User: The target is adenylate kinase from Leptospira: MKLKYSKLIMVGPTNSGKTTTSYKYNSKKSRIFNFDQEYKNKLNIKLIGKKKFRTIHQSVLDKIIKNENNLCVYEGSHLILPYLFNTIIETIKSESLVFILFDFSFFDLWIRMKNRPSYRKTRFEKFMLLFITYILFSLNKNILTKKLKEKNIKYIKIKNSNLLPDEIVRLINYQLSIYNV
The starting minibinder is: GNNELLKELGKFAVKAKKISDEFFKATKKELPKILKKAEKLDKEFDKFMKTYKKTVKKAGGKIPDDILYMMKSVKLHIEDRIDDIVEALEKAN

Structure prediction before any mutation:
């Protein structure tokens, strides 16, 4: 029996709610992967830059392949980079694969950042870090969606920044149930 | 300080996005010009990173880890765009 839409790839800028939403899928029968956490766990590896990103990424993909019959959720803002998302597309069966794009406006992301406690950074620092993150996401977004359309890979854009994580999960599951019919 | 670094990183990110937007819309004839723009931006960014690291070291300071991570992220996006343009040029031939 084929396991459809069992590999969810969550992509979006920081503060988009990817991590919180991914955690809603946590269960005995699922595996949740966070690129930034895997990067932090391997800070002492001699590799730097692009090679380190590739090594961490491949390690996660190897685990996802080993969990063929399980729900896997892989989230990270850097998964918007073509050399990372192309590897996902080449490695995971297209029928299993779904990309979830957290596609909020900068204004919506800023409102989300303002509502999170942070006493270490000035308002200007928070604004600029978010702006840079948003710009980096936006420069690859169209390349990703064009590639997904060309390869007939399912993707869902989350555009409503007011949805709670549980509501986002229900939206994803509803849209995937429609495609399973 | 950190504000000036973040302002400059923002400018580089915007320039990288403009090149990406041009690449997405480009015809095959336009690709060599876009590649030259991306390579120029890459050189300017390397010079910026080198100069800023020297300035911070002279002042006895250190670049905060989250800002350093962001600098590396900007560099990776520029490099990846160059790789994409090169690949597109190879396919055009």
């Amino acid at each position: 029996m084929k396991l459809k839409y069992s590999k969810l790839i969550m992509v979006g800028p920081t503060n988009s709610g990817k991590t919180t939403t991914s955690y809603k899928y946590n269960s005995k029968k699922s595996r949740i992967f966070n690129f930034d956490q895997e990067y932090k766990n391997k800070l002492n590896i001699k590799l730097i830059g692009k090679k380190k990103f590739r090594t961490i990424h491949q390690s996660v993909l190897d685990k996802i392949i080993k969990n063929e019959n399980n729900l896997c959720v892989y989230e990270g803002s850097h998964l918007i980079l073509p050399y990372l998302f192309n590897t996902i597309i080449e490695t995971i069966k297209s029928e299993s694969l779904v990309f979830i794009l957290f596609d909020f406006s900068f204004f919506d992301l800023w409102i989300r950042m303002k509502n999170r406690p942070s006493y270490r950074k000035t308002r200007f620092e928070k604004f600029m870090l978010l702006f840079i993150t948003y710009i980096l996401f936006s420069l690859n977004k169209n390349i990703l969606t064009k590639k997904l359309k060309e390869k007939n890979i399912k993707y869902i854009k989350i555009k409503n920044s007011n949805l709670l994580p549980d509501e986002i999960v229900r939206l994803i599951n509803y849209q995937l149930s429609i495609y399973n019919v | 300080g950190n504000n000036e670094l973040l302002k400059e990183l923002g400018k580089f990110a915007v320039k990288a996005k403009k090149i990406s937007d041009e690449f997405f819309k480009a015809t095959k004839k336009e690709l060599p010009k876009i590649l030259k723009k991306a390579e120029k931006l890459d050189k300017e960014f390397d010079k910026f990173m080198k100069t800023y690291k020297k300035t911070v070291k002279k002042a006895g300071g250190k670049i905060p880890d989250d800002i350093l991570y962001m600098m590396k992220s900007v560099k990776l996006h520029i490099e990846d765009r160059i790789d994409d343009i090169v690949e597109a040029l190879e396919k055009a031939n």
Where do they meet?

Model: Binder helix 1 lies along a largely hydrophobic target stretch, F124 to I143. Helix 3 touches that stretch too, and reaches the target's Y39, K50, F53 and H78. All structures here, and all verdicts on whether binding rises, falls or holds, are computed rather than measured.

User: If F24A/D80E is made, does binding suffer?

Model: No, predicted binding improves. Shrinking F24 on helix 1 gives up contact with target N142 and I143. On helix 3, the longer E80 trades a salt bridge with target K50 for one with R54 and hydrogen-bonds to the target's Y83 backbone. That reach may help, though neither replacement is tested alone. This candidate becomes the incumbent.

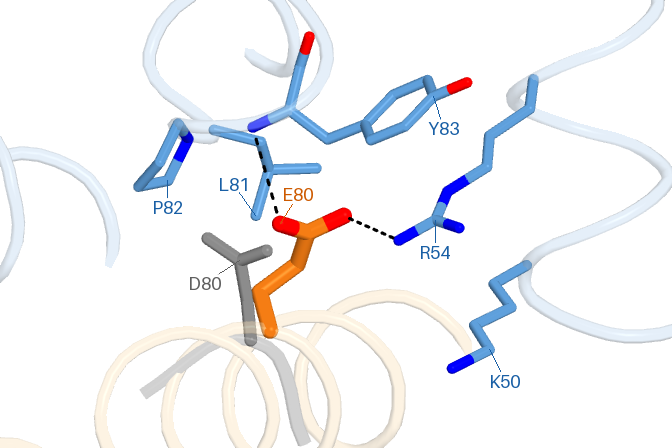
D80E near target K50, R54, L81, P82 and Y83, with the old side chain gray, the new one orange and target residues blue. Throughout, dashed lines are the polar contacts of just the one model drawn; the discussion ignores those that don't recur across predictions.

User: Does L76V/H77M bind less or more avidly than the incumbent?

Model: Far less avidly, by prediction, so it is dropped. On helix 3, V76 still covers target K50 and F53. M77 finds hydrophobic neighbors but loses histidine's hydrogen bond to target N140, a plausible cost.

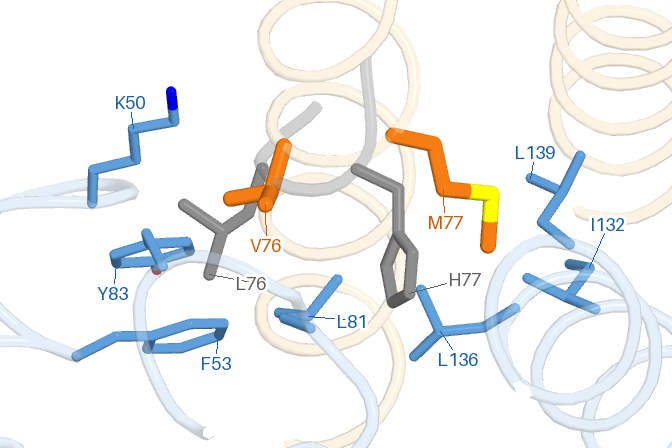
L76V/H77M amid target K50, F53, L81, L136 and L139.

User: State whether N2H/N3Q/L9A is favorable or unfavorable.

Model: Neither; it is predicted to be neutral, and the incumbent stays. Early in helix 1, H2 loses a faint contact with target E125, Q3 still rests on F124, and A9 only grazes I132. Leucine's packing there seems dispensable.

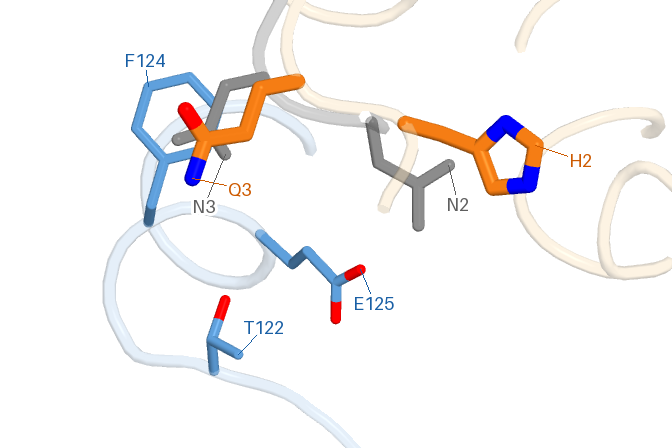
N2H and N3Q beside target T122, F124 and E125.

User: Does N3V/K72E weaken the hold on the target?

Model: Yes, the modelled hold is much weaker, so it is discarded. V3 keeps target F124. E72 reverses a charge on helix 3 and gains a hydrogen bond to target Y39, but binder E80 and D83 both lose their bridges to target R54, which may matter more.

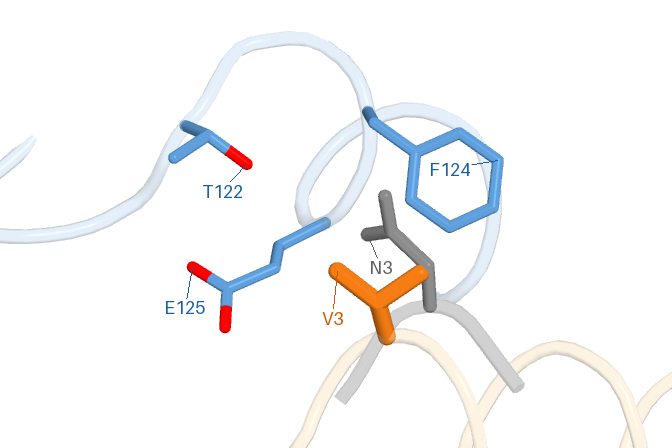
N3V beside target T122, F124 and E125.

User: Can I order L9E/K17Y/S20D without losing binding?

Model: No, predicted binding drops steeply, so it is set aside. Y17 keeps target L139 but loses lysine's contacts with I135 and S138. E9 and D20 still touch target I132 and L139, respectively, and placing acids against those greasy side chains is probably costly.

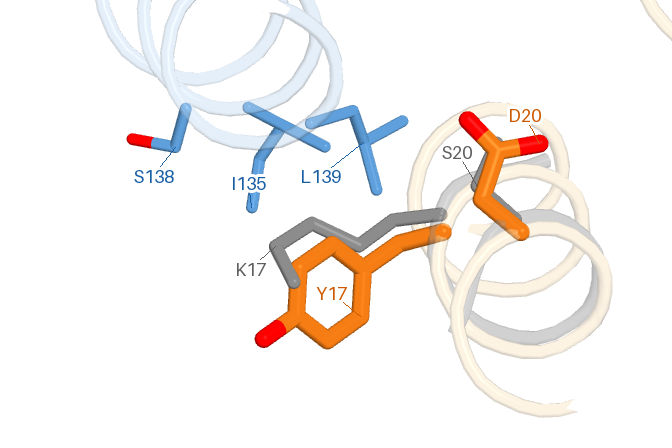
K17Y and S20D facing target I135, S138 and L139.

User: With N3K/H77M/E80Y, does binding suffer?

Model: Yes, severely in the prediction, and the incumbent remains. K3 still meets target F124, but M77 again lacks the N140 hydrogen bond, and uncharged Y80 cannot form a salt bridge with R54. Extra packing apparently does not compensate for these polar links.

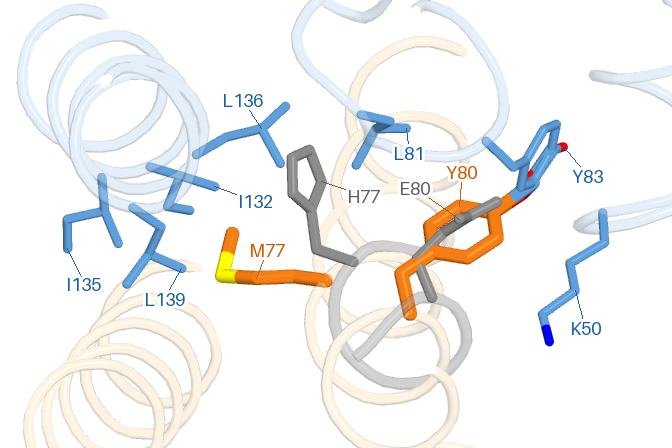
H77M and E80Y among target K50, L81, Y83, L136 and L139.

User: Is A16R/D84S a less or more avid binder?

Model: Less avid, as modelled, so it is not kept. R16 on helix 1 makes fuller contact with target L139, while S84 on helix 3 loses a light touch on P82. Binder E80's bridge to target R54 also disappears, so the cost may be indirect.

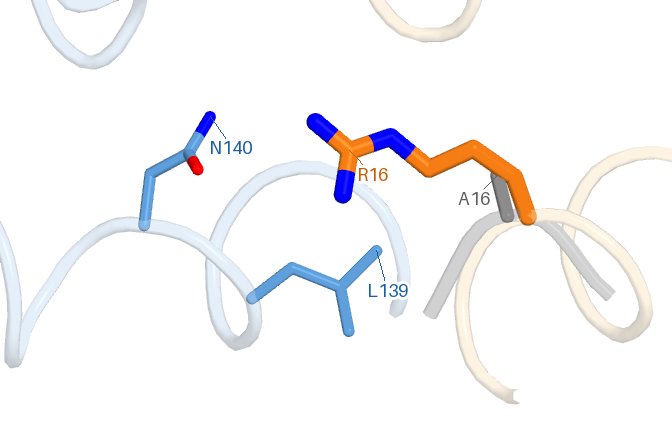
A16R near target L139 and N140.

User: Is K7E/R81G favorable or unfavorable?

Model: Strongly unfavorable by prediction, with no reliable bound arrangement, so it is rejected. In the incumbent, K7 rests on target F124 and R81 hydrogen-bonds to N140. Glycine removes that side chain and may loosen helix 3, but the charge reversal at 7 could contribute.

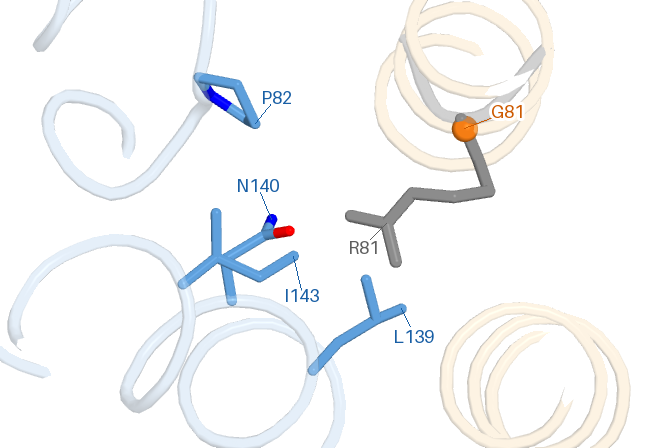
R81G overlaid on the incumbent's pose, near target P82, L139, N140 and I143.

User: Does G10L/S73M reduce the binder's grip?

Model: Yes, the predicted grip weakens, and the incumbent stands. L10 presses on target M128, F131 and I132, which glycine only skims, but binder L9 and V14 lose their packing, suggesting crowding. On helix 3, M73 reaches target F53 but gives up serine's hydrogen bond to H78.

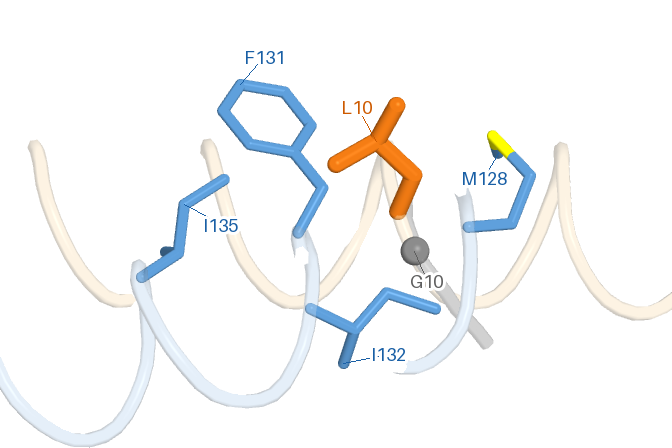
G10L against target M128, F131, I132 and I135.

User: Can I order V14I/S73Q and keep the binding?

Model: No, binding is expected to fall, so it goes no further. I14 still touches target F131, and Q73 keeps the H78 hydrogen bond while adding F53. The contacts do not explain the decline, though both candidates that enlarge position 73 fare worse.

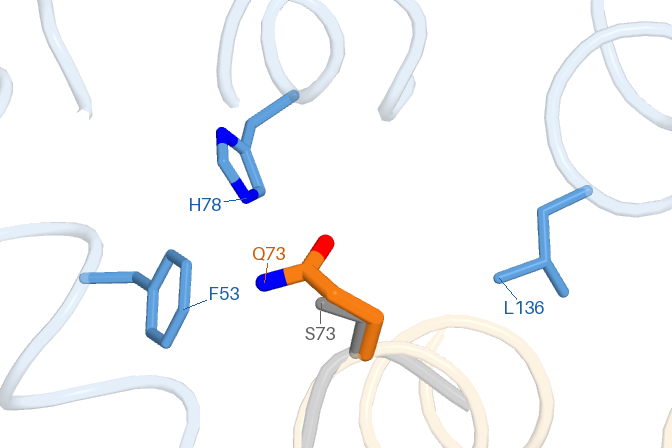
S73Q near target F53, H78 and L136.

User: If K7R/A13P is made, is binding harmed?

Model: No, it holds steady in the prediction, leaving the incumbent in place. R7 preserves the positive charge and the contact with target F124. P13 adds target I132 and L136 to alanine's I135, perhaps offsetting the strain proline usually puts on a helix.

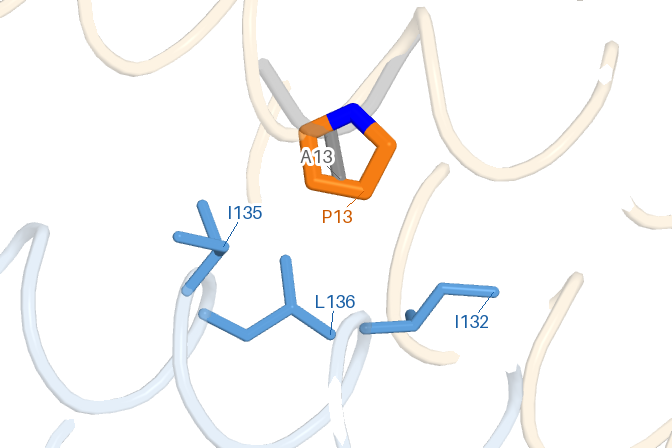
A13P facing target I132, I135 and L136.

User: How avidly does K7M/I67L/K72L bind beside the incumbent?

Model: About equally, by prediction, so it is not adopted. M7 adds target M128 to F124, L67 remains marginal at L129, and L72 gains G49 and F53. Losses elsewhere, including binder D83's bridge to target R54, may cancel this added packing.

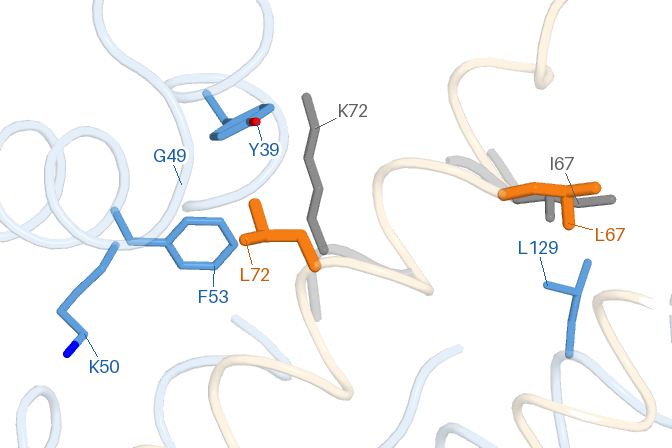
I67L and K72L with target Y39, G49, K50, F53 and L129.

User: State how M70A/H77Y affects binding.

Model: It is predicted to be very unfavorable and is dropped. M70 on helix 3 spans target L129, I132 and T133, whereas alanine just brushes L129. Y77 loses target L81 and the N140 hydrogen bond. Either loss could be responsible.

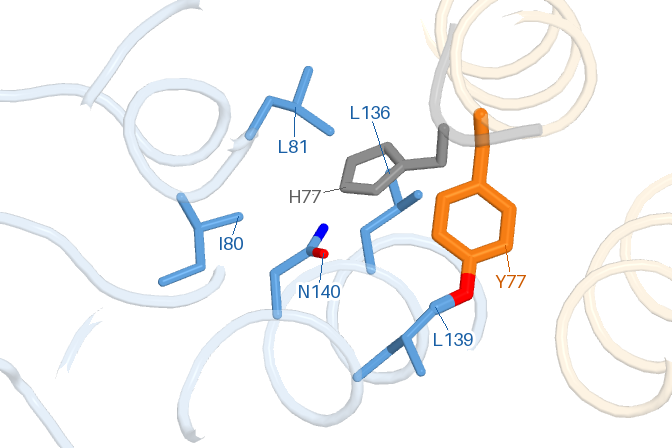
H77Y among target I80, L81, L136, L139 and N140.

User: Does M70S/D83R loosen the hold?

Model: Yes, the computed hold is far weaker, so the incumbent stays. Small, polar S70 largely vacates methionine's hydrophobic patch. R83 puts positive charge beside target K50 and R54, probably turning two salt bridges into repulsion.

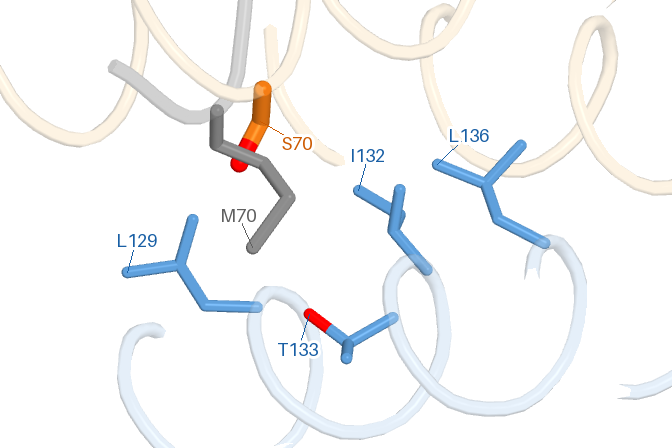
M70S facing target L129, I132, T133 and L136.

User: Can I order N3D/L76V/D84Y without worrying about binding?

Model: Yes, predicted binding improves, and this becomes the incumbent. D3 keeps target F124 despite nearing the like-charged E125. V76 exchanges target L81 for G49. Y84 lays its ring on target P82 and I143, where aspartate only grazes P82, and binder E79 gains a hydrogen bond to the target's K50 backbone. No single replacement can claim the gain, but valine's tolerance here points toward H77M in the earlier L76V/H77M decline.

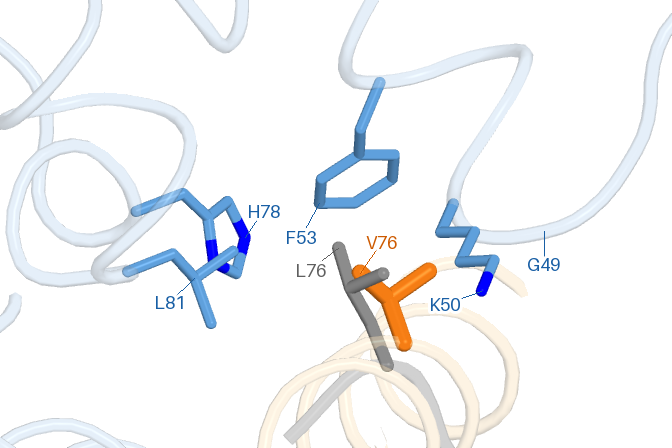
L76V near target G49, K50, F53, H78 and L81.

User: With Y69E/E80R/Y84N, would binding suffer?

Model: Yes, greatly in the prediction, which finds no dependable placement, so it is rejected. In the incumbent, Y69 hydrogen-bonds to target D36 and H78 and lies against Y39 and F53. Glutamate there would face acidic D36, R80 would face basic R54, and N84 lacks the ring that covers P82 and I143. All three may contribute.

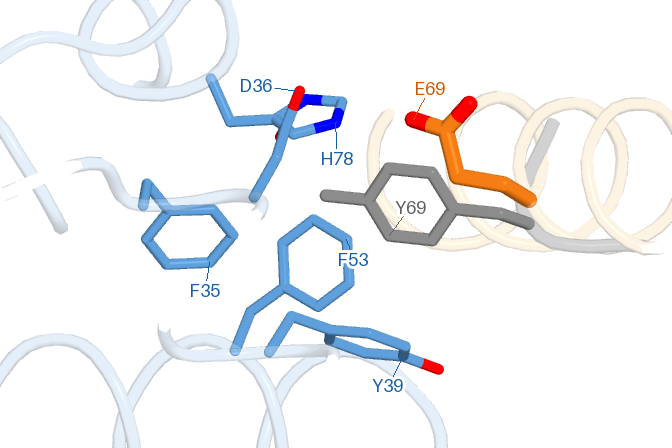
Y69E overlaid on the incumbent's pose, near target F35, D36, Y39, F53 and H78.

User: Which design is best overall?

Model: The one carrying N3D/F24A/L76V/D80E/D84Y, predicted to bind far better than the start, with a confidently modelled interface: GNDELLKELGKFAVKAKKISDEFAKATKKELPKILKKAEKLDKEFDKFMKTYKKTVKKAGGKIPDDILYMMKSVKVHIEERIDYIVEALEKAN

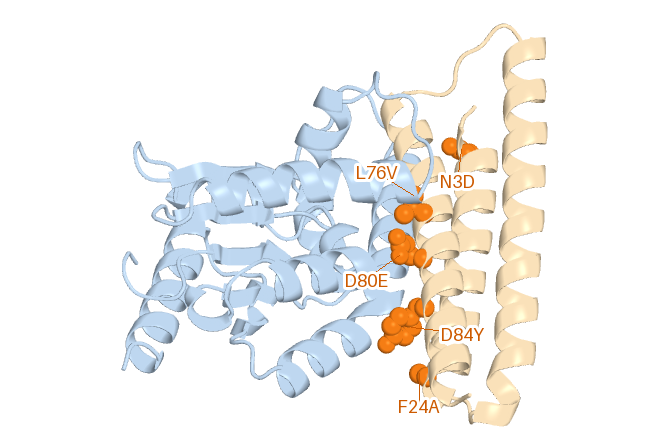
The final complex, target pale blue and binder pale orange, with side chains that differ from the start as orange spheres.

User: What does this target want from a binder?

Model: The predictions favor a helix 3 that combines packing with well-placed polar groups, though grouped replacements make each assignment an inference. Keep aromatic Y69 by target D36 and H78, long hydrophobic M70 against L129 and I132, and small S73 bonded to H78. Keep H77, which hydrogen-bonds to target H78 and the L136 backbone in the final design, and R81 for N140. Acids at binder 80 and 83 suit target K50 and R54, valine fits at 76, and tyrosine at 84 covers target P82 and I143.

On helix 1, the predictions favor retaining L6, G10, V14, K17 and S20 along the target's hydrophobic stretch, while positions 2, 3, 7 and 13 tolerate some change. Avoid acids against target I132 and L139, positive charge facing K50 and R54, added bulk at binder 10 or 73, shrinking M70, and replacing H77 or R81.